# Side-chain swaps in a minibinder against an Avibacterium phage tail assembly protein

The target was a phage tail assembly protein from Avibacterium.

Target sequence: MSKQTEQPSNRIKLSRPITLGSGDLLEEVTVRRVTAGDHRKAAARCKNDPVATEYAVMAMVSGLQQEDFDALDWEDVQLIRGFLFDSAS

Starting binder sequence: SEAERLIRNFYDYYKRQLRPFMSPEEFDRAFARAQREAAEEAGGGSASDYVQLLSHKMFFLHLRMAAAAQ

In silico complex, binder last:
């Protein structure tokens, strides 16, 4: 019987919780795998600027509006970025 | 043109991002390969199609190289 490798955690506890634009407190993000469609939408939105595109992809896979993503602590952004790279391998 | 500007921006940006993972010579080969593949896949389509395909190839090359280094 073939066994699947245990999936890595897609839930990241924030080192610094943030208050969303809705007023809700965010203490954790769930990060999904990036798709080619995600990149296409982000690149179009960002007019192919590579820095902005990467940040938009990170917000998309985190389920956050861009302005909420931009409020995250730098350490937490790096954790999300790390998951993005792991999921691409 | 705008396409030419974007291609120069892709080259400059991804050369910096991929510097930890490949030599300048390896990068030039990888970028040229991505350009050839994007041109083949665009199949005589617009410059916008080519630019989008090149963007996709470089974005995922960066993710693959960074993932392999971790």
């Amino acid at each position: 019987m073939s066994k699947q490798t245990e999936q890595p955690s897609n839930r990241i506890k924030l080192s610094r919780p943030i208050t969303l634009g809705s007023g809700d407190l965010l203490e954790e993000v769930t990060v999904r795998r990036v798709t080619a469609g995600d990149h296409r939408k982000a690149a179009a939105r960002c007019k192919n600027d590579p820095v902005a595109t990467e940040y938009a992809v990170m917000a998309m896979v985190s389920g956050l509006q861009q302005e909420d993503f931009d409020a995250l602590d730098w350490e937490d952004v790096q954790l999300i970025r790390g998951f993005l790279f792991d999921s691409a391998s | 043109s705008e396409a030419e500007r974007l291609i120069r921006n892709f080259y400059d940006y991804y050369k910096r991002q991929l510097r930890p993972f490949m030599s300048p010579e390896e990068f030039d080969r990888a970028f040229a390969r991505a350009q050839r593949e994007a041109a083949e896949e665009a199949g005589g389509g617009s410059a916008s199609d080519y630019v989008q395909l090149l963007s996709h190839k470089m974005f995922f090359l960066h993710l693959r190289m960074a993932a392999a280094a971790q």

All structures, and all verdicts on whether a swap strengthened, weakened or maintained binding, were computed rather than measured.

## 1. Tyrosine 13 to serine

Swapping the binder's tyrosine 13 to serine gave a poorer predicted binder. From helix 1, Tyr13 had rested against the target's Pro50 and Val51 and hydrogen-bonded to its Glu54. The variant could not be placed reliably, probably because serine keeps a hydroxyl but lacks the ring's surface and reach. The starting sequence remained the working design.

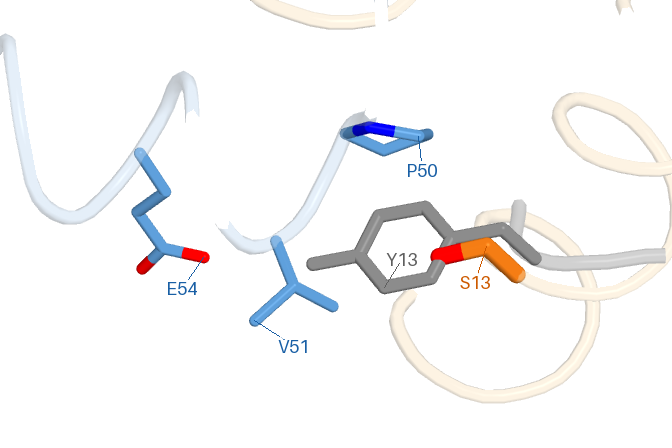
Tyrosine 13 to serine, with the old side chain in gray, the new one in orange, and target residues Pro50, Val51 and Glu54 in blue. Throughout, dashed lines are the polar contacts of just the one model drawn; the description keeps to bonds found in a majority of the models.

## 2. Phenylalanine 60 to asparagine

Changing phenylalanine 60 to asparagine, in helix 3, also made a poorer predicted binder. The ring had lain against Ala36 and His39 on a target helix. No dependable pose emerged with asparagine, whose small polar amide is presumably a weak substitute for a broad nonpolar face.

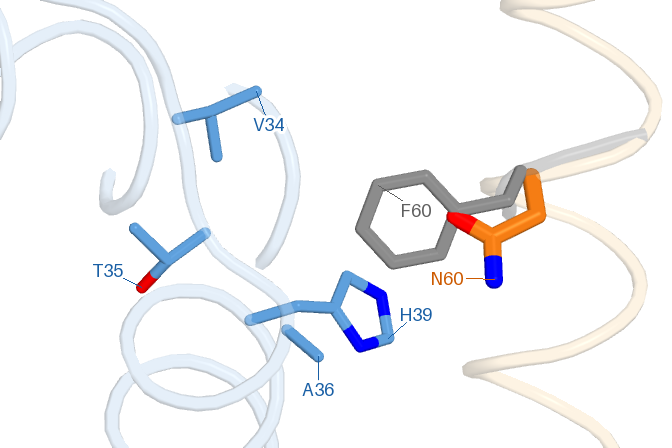
Phenylalanine 60 to asparagine, with target residues Val34, Thr35, Ala36 and His39.

## 3. Tyrosine 14 to phenylalanine

With tyrosine 14 changed to phenylalanine, the variant was a comparable predicted binder. Either ring only grazed the target's Pro50 from helix 1, while elsewhere the binder's Leu63 lost contact with target Leu84. The hydroxyl seemed to matter little, and the working design kept Tyr14.

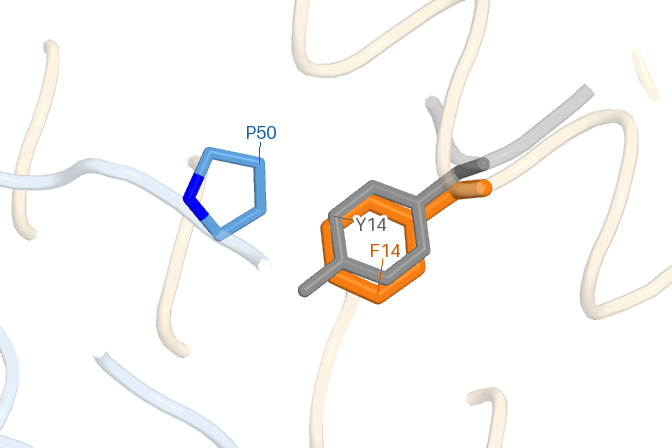
Tyrosine 14 to phenylalanine, beside the target's Pro50.

## 4. Serine 55 to valine

The swap of serine 55 to valine produced a poorer predicted binder. Ser55, on helix 3, had just brushed the target's His39, Ala43 and Asn48, and the variant had no trustworthy placement. A branched side chain may be too bulky where the two proteins approach, and valine is also a mediocre helix former.

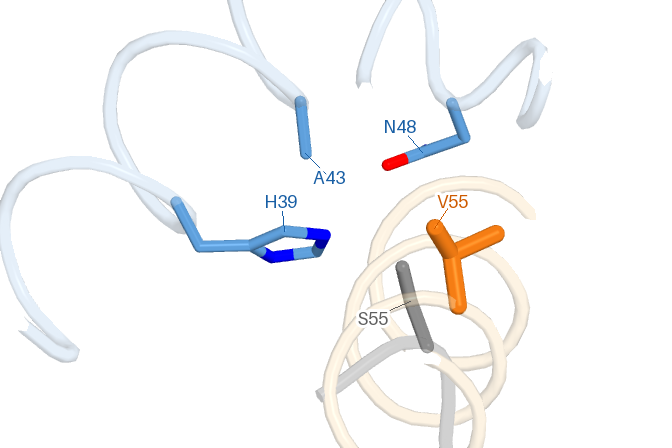
Serine 55 to valine, with target residues His39, Ala43 and Asn48.

## 5. Histidine 56 to glutamate

Changing histidine 56 to glutamate gave a better predicted binder. The histidine, on helix 3, had hydrogen-bonded to the target's His39 and leaned on both that residue and Arg40. Glutamate traded these contacts for a salt bridge with Arg40, suggesting that a carboxylate able to reach the arginine was worth more. Glu56 entered the working design.

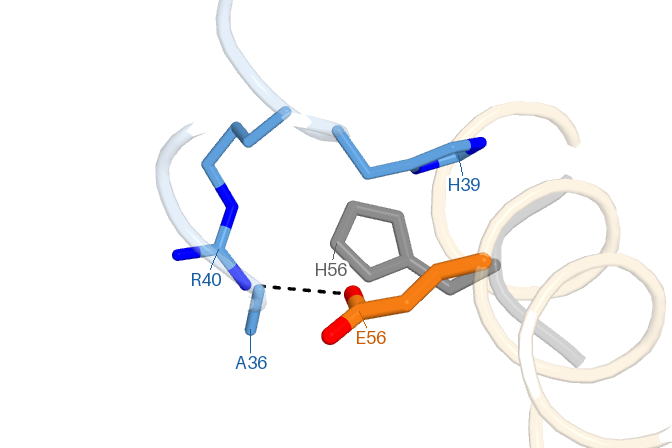
Histidine 56 to glutamate, with target residues Ala36, His39 and Arg40.

## 6. Leucine 63 to phenylalanine

The leucine 63 to phenylalanine variant was a poorer predicted binder. Leu63, farther along helix 3, had nestled against the target's Leu84 and Phe85. An aromatic ring might seem suited to those neighbors, but the modelled complex became uncertain, perhaps because the wide, rigid ring did not fit.

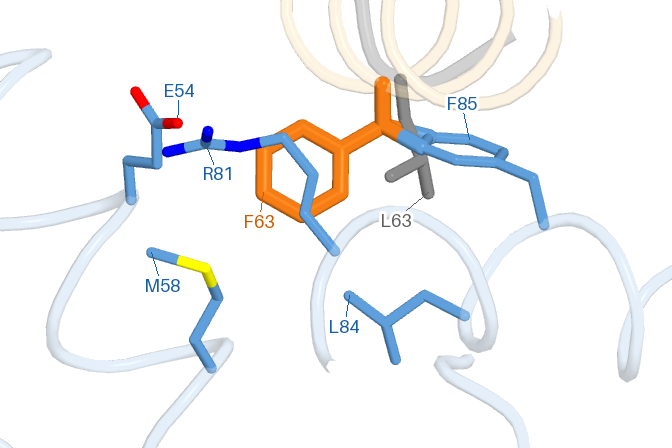
Leucine 63 to phenylalanine, with the old binder overlaid on the new pose and target residues Glu54, Met58, Arg81, Leu84 and Phe85.

## 7. Leucine 6 to glutamine

Swapping leucine 6 to glutamine in helix 1 yielded a better predicted binder. Leucine had sat against Asn48 in a target loop, whereas glutamine hydrogen-bonded to the backbone of the adjacent Lys47. Loops often leave backbone groups available, which may explain why an amide suited this spot. Gln6 was carried forward with Glu56.

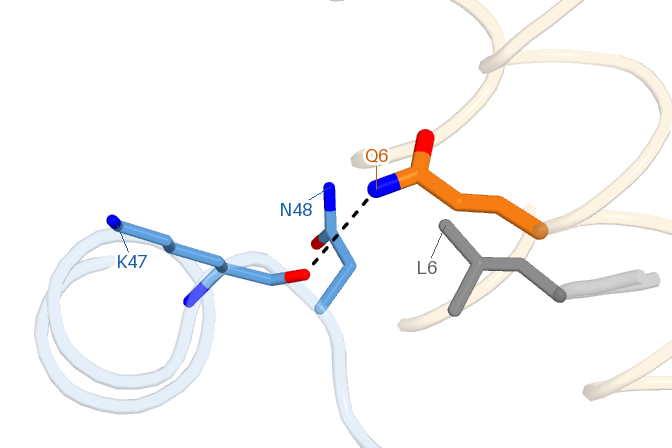
Leucine 6 to glutamine, with the target's Lys47 and Asn48.

## 8. Phenylalanine 60 to asparagine

Repeated on the updated working design, phenylalanine 60 to asparagine made a much poorer predicted binder. Here the ring had covered the target's Val34, Thr35, Ala36 and His39, and again no reliable pose survived its removal. That wider footprint may account for the heavier penalty this time.

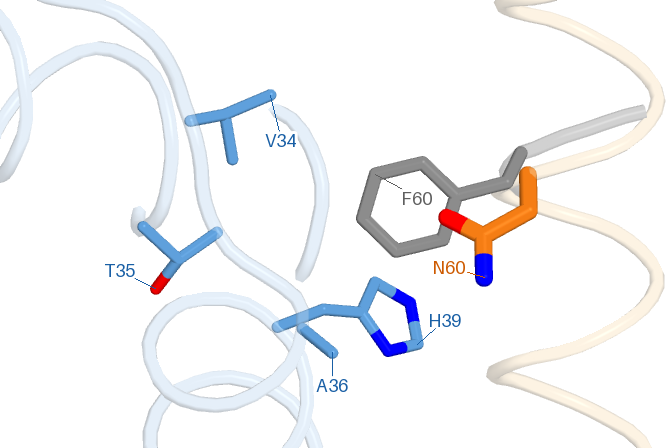
Phenylalanine 60 to asparagine, alongside the target's Val34, Thr35, Ala36 and His39.

## 9. Leucine 63 to lysine

With leucine 63 swapped to lysine, the design became a better predicted binder. Lysine retained the contacts that leucine now made with the target's Val34 and Phe85, and added hydrogen bonds to its Ser87 and the backbone of its Leu84. The binder's terminal Gln70 also came against target Asp86.

Lysine apparently did two jobs, its carbon chain covering nonpolar surface while its amine reached polar groups where a target helix gives way to a loop. Lys63 joined the working design.

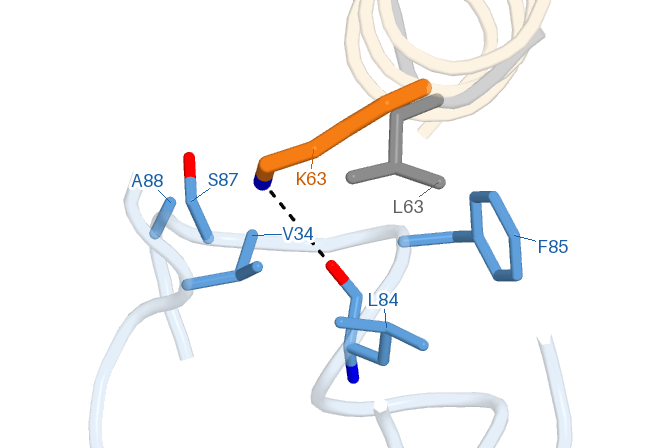
Leucine 63 to lysine, with target residues Val34, Leu84, Phe85, Ser87 and Ala88.

## 10. Tyrosine 14 to methionine

Changing tyrosine 14 to methionine left a far poorer predicted binder. Tyr14 had only skimmed the target's Pro50, so its contacts do not explain why the variant lacked a credible pose. Since phenylalanine had been tolerated, an aromatic ring here may help maintain the binder's own shape.

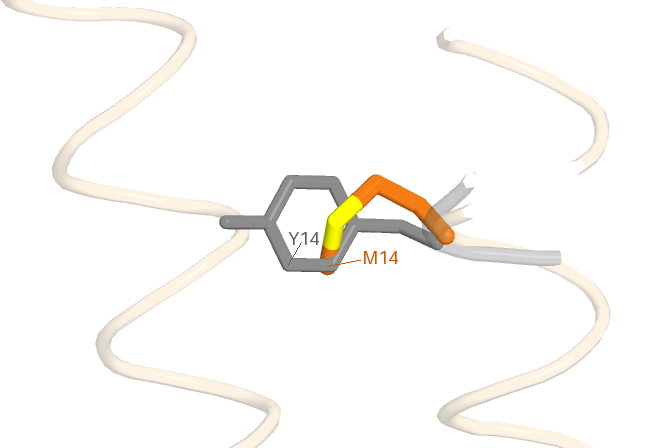
Tyrosine 14 to methionine, with the old binder superimposed on the new pose.

## 11. Lysine 63 to isoleucine

The swap of lysine 63 to isoleucine resulted in a poorer predicted binder. Isoleucine touched the target's Phe85 and Ala88, but gave up Val34 and the hydrogen bonds to Leu84 and Ser87. The binder's Phe59 and Gln70 also parted from target Phe85 and Asp86, respectively. Nonpolar contact alone seemed unable to replace lysine's reach and polar tip.

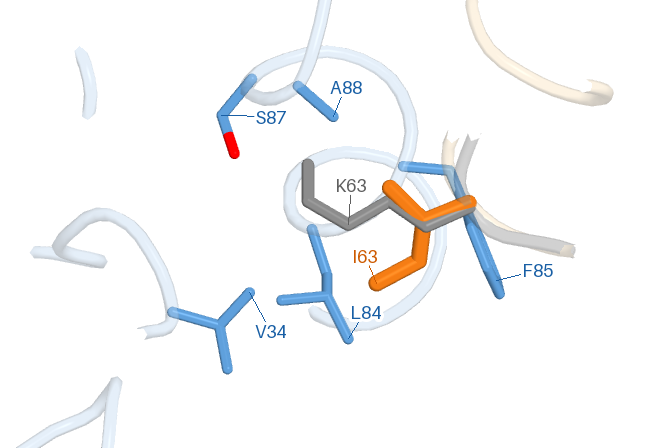
Lysine 63 to isoleucine, with target residues Val34, Leu84, Phe85, Ser87 and Ala88.

## 12. Glutamate 56 to aspartate

Taking glutamate 56 to aspartate gave a much poorer predicted binder. Glu56 had formed the salt bridge with the target's Arg40, and the variant could not be positioned with any certainty. Aspartate has the same charge but is one methylene shorter, so reach probably mattered, and its lower helix propensity may have added to the cost.

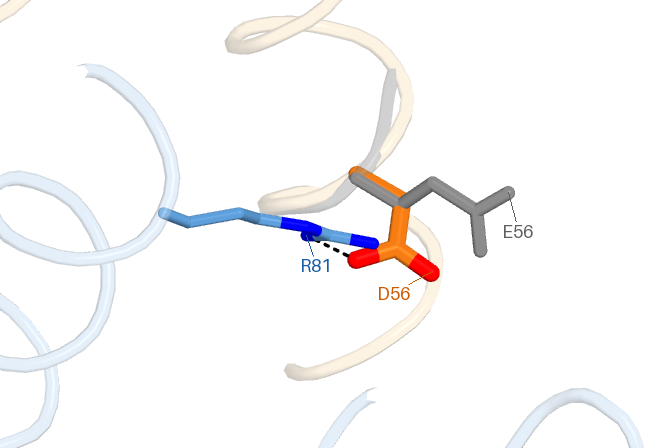
Glutamate 56 to aspartate, with the old binder overlaid on the new pose and the target's Arg81 drawn.

## 13. Alanine 66 to tryptophan

The alanine 66 to tryptophan variant was a poorer predicted binder. Near the end of helix 3, Ala66 had met the target's Phe85. Tryptophan spread across target Gly82, Phe85 and Asp86 and hydrogen-bonded to Asp86, so the contacts alone do not explain the result. Accommodating the indole may have cost more than it returned.

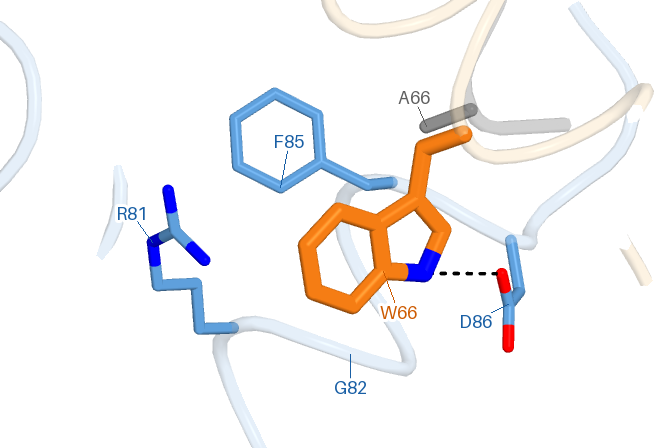
Alanine 66 to tryptophan, with target residues Arg81, Gly82, Phe85 and Asp86.

## 14. Glutamine 52 to arginine

Swapping glutamine 52 to arginine made a far poorer predicted binder. From helix 3, Gln52 had hydrogen-bonded to the backbone of the target's Arg40. The variant's pose was too doubtful to interpret, but a longer, positively charged side chain could plausibly repel that arginine or compete with it for the binder's Glu56.

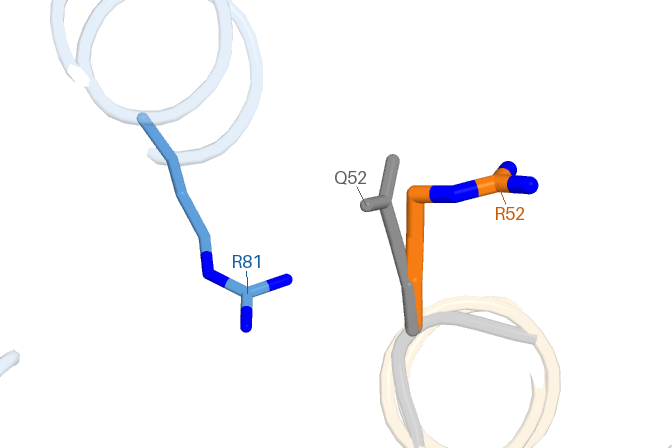
Glutamine 52 to arginine, showing the target's Arg81 and the old binder superimposed on the new pose.

## 15. Phenylalanine 10 to threonine

With phenylalanine 10 changed to threonine, the variant was a much poorer predicted binder. Phe10 had pressed against the target's Asn48 and Pro50, one turn along helix 1 from the binder's Tyr13. No convincing complex was modelled with threonine, which is likely too short to span that surface and lacks the flat face that pairs well with proline.

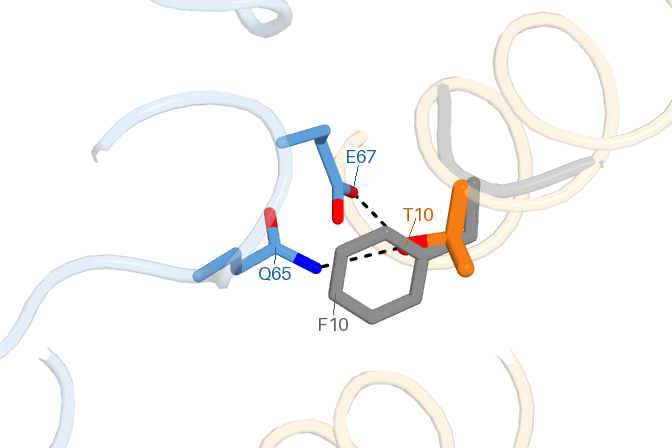
Phenylalanine 10 to threonine, with the old binder overlaid on the new pose and target residues Gln65 and Glu67.

## 16. Phenylalanine 60 to methionine

Changing phenylalanine 60 to methionine produced a far poorer predicted binder. Of the ring's target partners, Val34, Ala36 and His39, methionine kept only Ala36. The binder's Lys63 also ended up near the target's Arg33, another positive charge. Together with the asparagine variants, this suggested that the site needed the ring's shape as well as its nonpolar character.

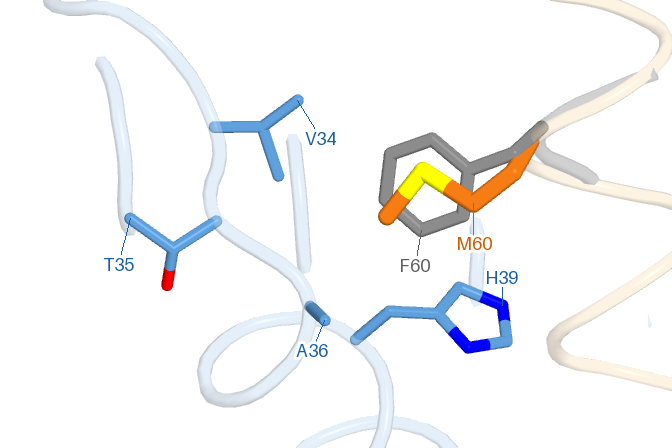
Phenylalanine 60 to methionine, with target residues Val34, Thr35, Ala36 and His39.

## 17. Serine 55 to glycine

The swap of serine 55 to glycine gave a better predicted binder. Serine had made glancing contact with the target's His39, Ala43 and Asn48, and glycine grazed only His39, while the binder's Tyr14 now settled against target Pro50.

Glycine usually destabilizes a helix, but removing the side chain may have let the proteins sit closer, which would also fit the result with valine. The working design took on Gly55.

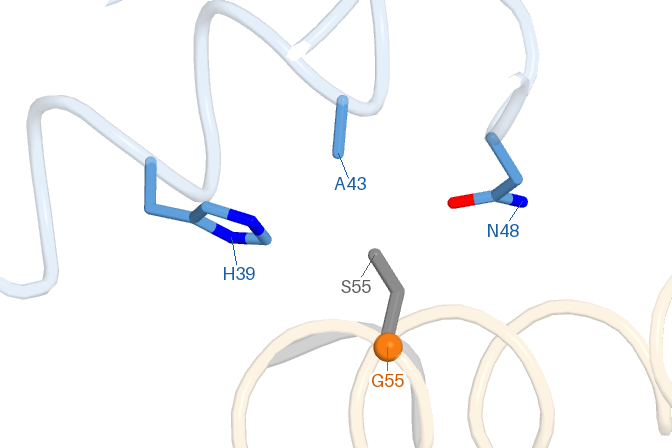
Serine 55 to glycine, with target residues His39, Ala43 and Asn48.

## 18. Lysine 63 to leucine

Returning lysine 63 to leucine made a poorer predicted binder. Lysine had lain along the target's Val34, Phe85 and Ser89, hydrogen-bonding to the Leu84 backbone and to both the backbone and side chain of Ser87. Leucine offered only packing against Leu84 and Phe85.

Elsewhere, binder Phe59 lost target Val34 and Phe85, and binder Gln70 lost target Asp86. New contacts from the binder's Gln52 and Ala67, to the target's Arg40 backbone and Ala88 respectively, apparently did not compensate.

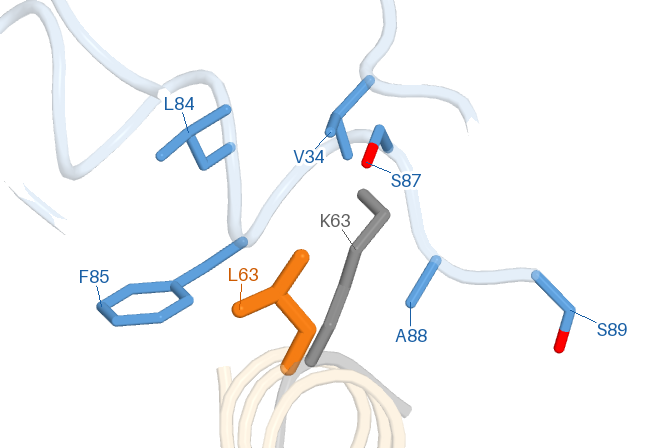
Lysine 63 to leucine, with target residues Val34, Leu84, Phe85, Ser87, Ala88 and Ser89.

## 19. Histidine 62 to serine

The histidine 62 to serine variant was a much poorer predicted binder. His62, on helix 3, had rested against the target's Phe85, which serine scarcely reached. The imidazole probably supplied important cover for that aromatic side chain, and the working design kept it.

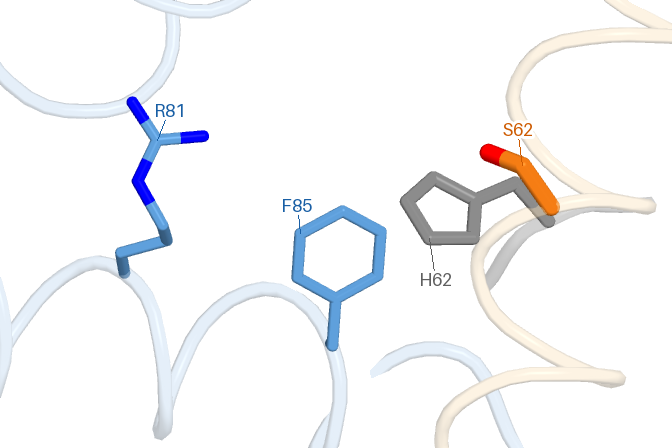
Histidine 62 to serine, with the target's Arg81 and Phe85.

## What the predictions favor

The best design overall was variant 17, a far better predicted binder than the start. It combined leucine 6 to glutamine, serine 55 to glycine, histidine 56 to glutamate and leucine 63 to lysine.

Final binder sequence: SEAERQIRNFYDYYKRQLRPFMSPEEFDRAFARAQREAAEEAGGGSASDYVQLLGEKMFFLHKRMAAAAQ

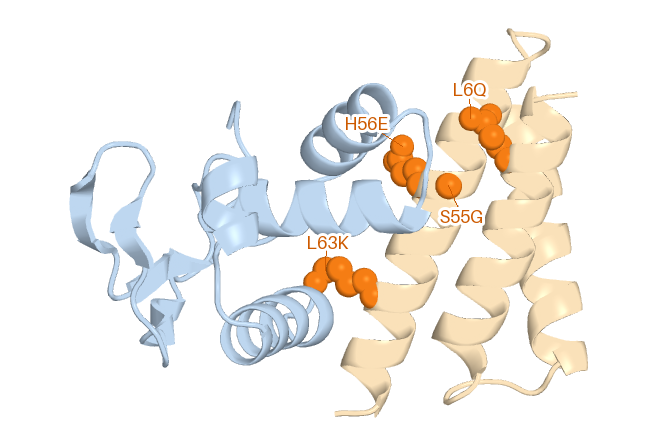
The whole final complex, with the target in pale blue, the binder in pale orange and the side chains that differ from the start as orange spheres.

On binder helix 1, the predictions favor aromatic rings at positions 10, 13 and 14 around the target's Pro50, with Tyr13 also bonding to target Glu54. Position 6 does better with an amide that can reach the target's Lys47 backbone.

On helix 3, they favor phenylalanine at 60 against the target's Val34, Ala36 and His39, beside the binder's Phe59, which was never varied. Position 56 calls for an acid long enough to reach target Arg40, and position 52 for neutral glutamine over arginine. The target's Phe85 is best surrounded by the binder's His62, a small Ala66 and Lys63, whose amine also bonds to the neighboring loop. Position 55 does best with no side chain.

The predictions argue against adding bulk at 55 or 66, removing the rings at 10, 13, 14, 60 or 62, shortening the acid at 56, or leaving 63 purely nonpolar.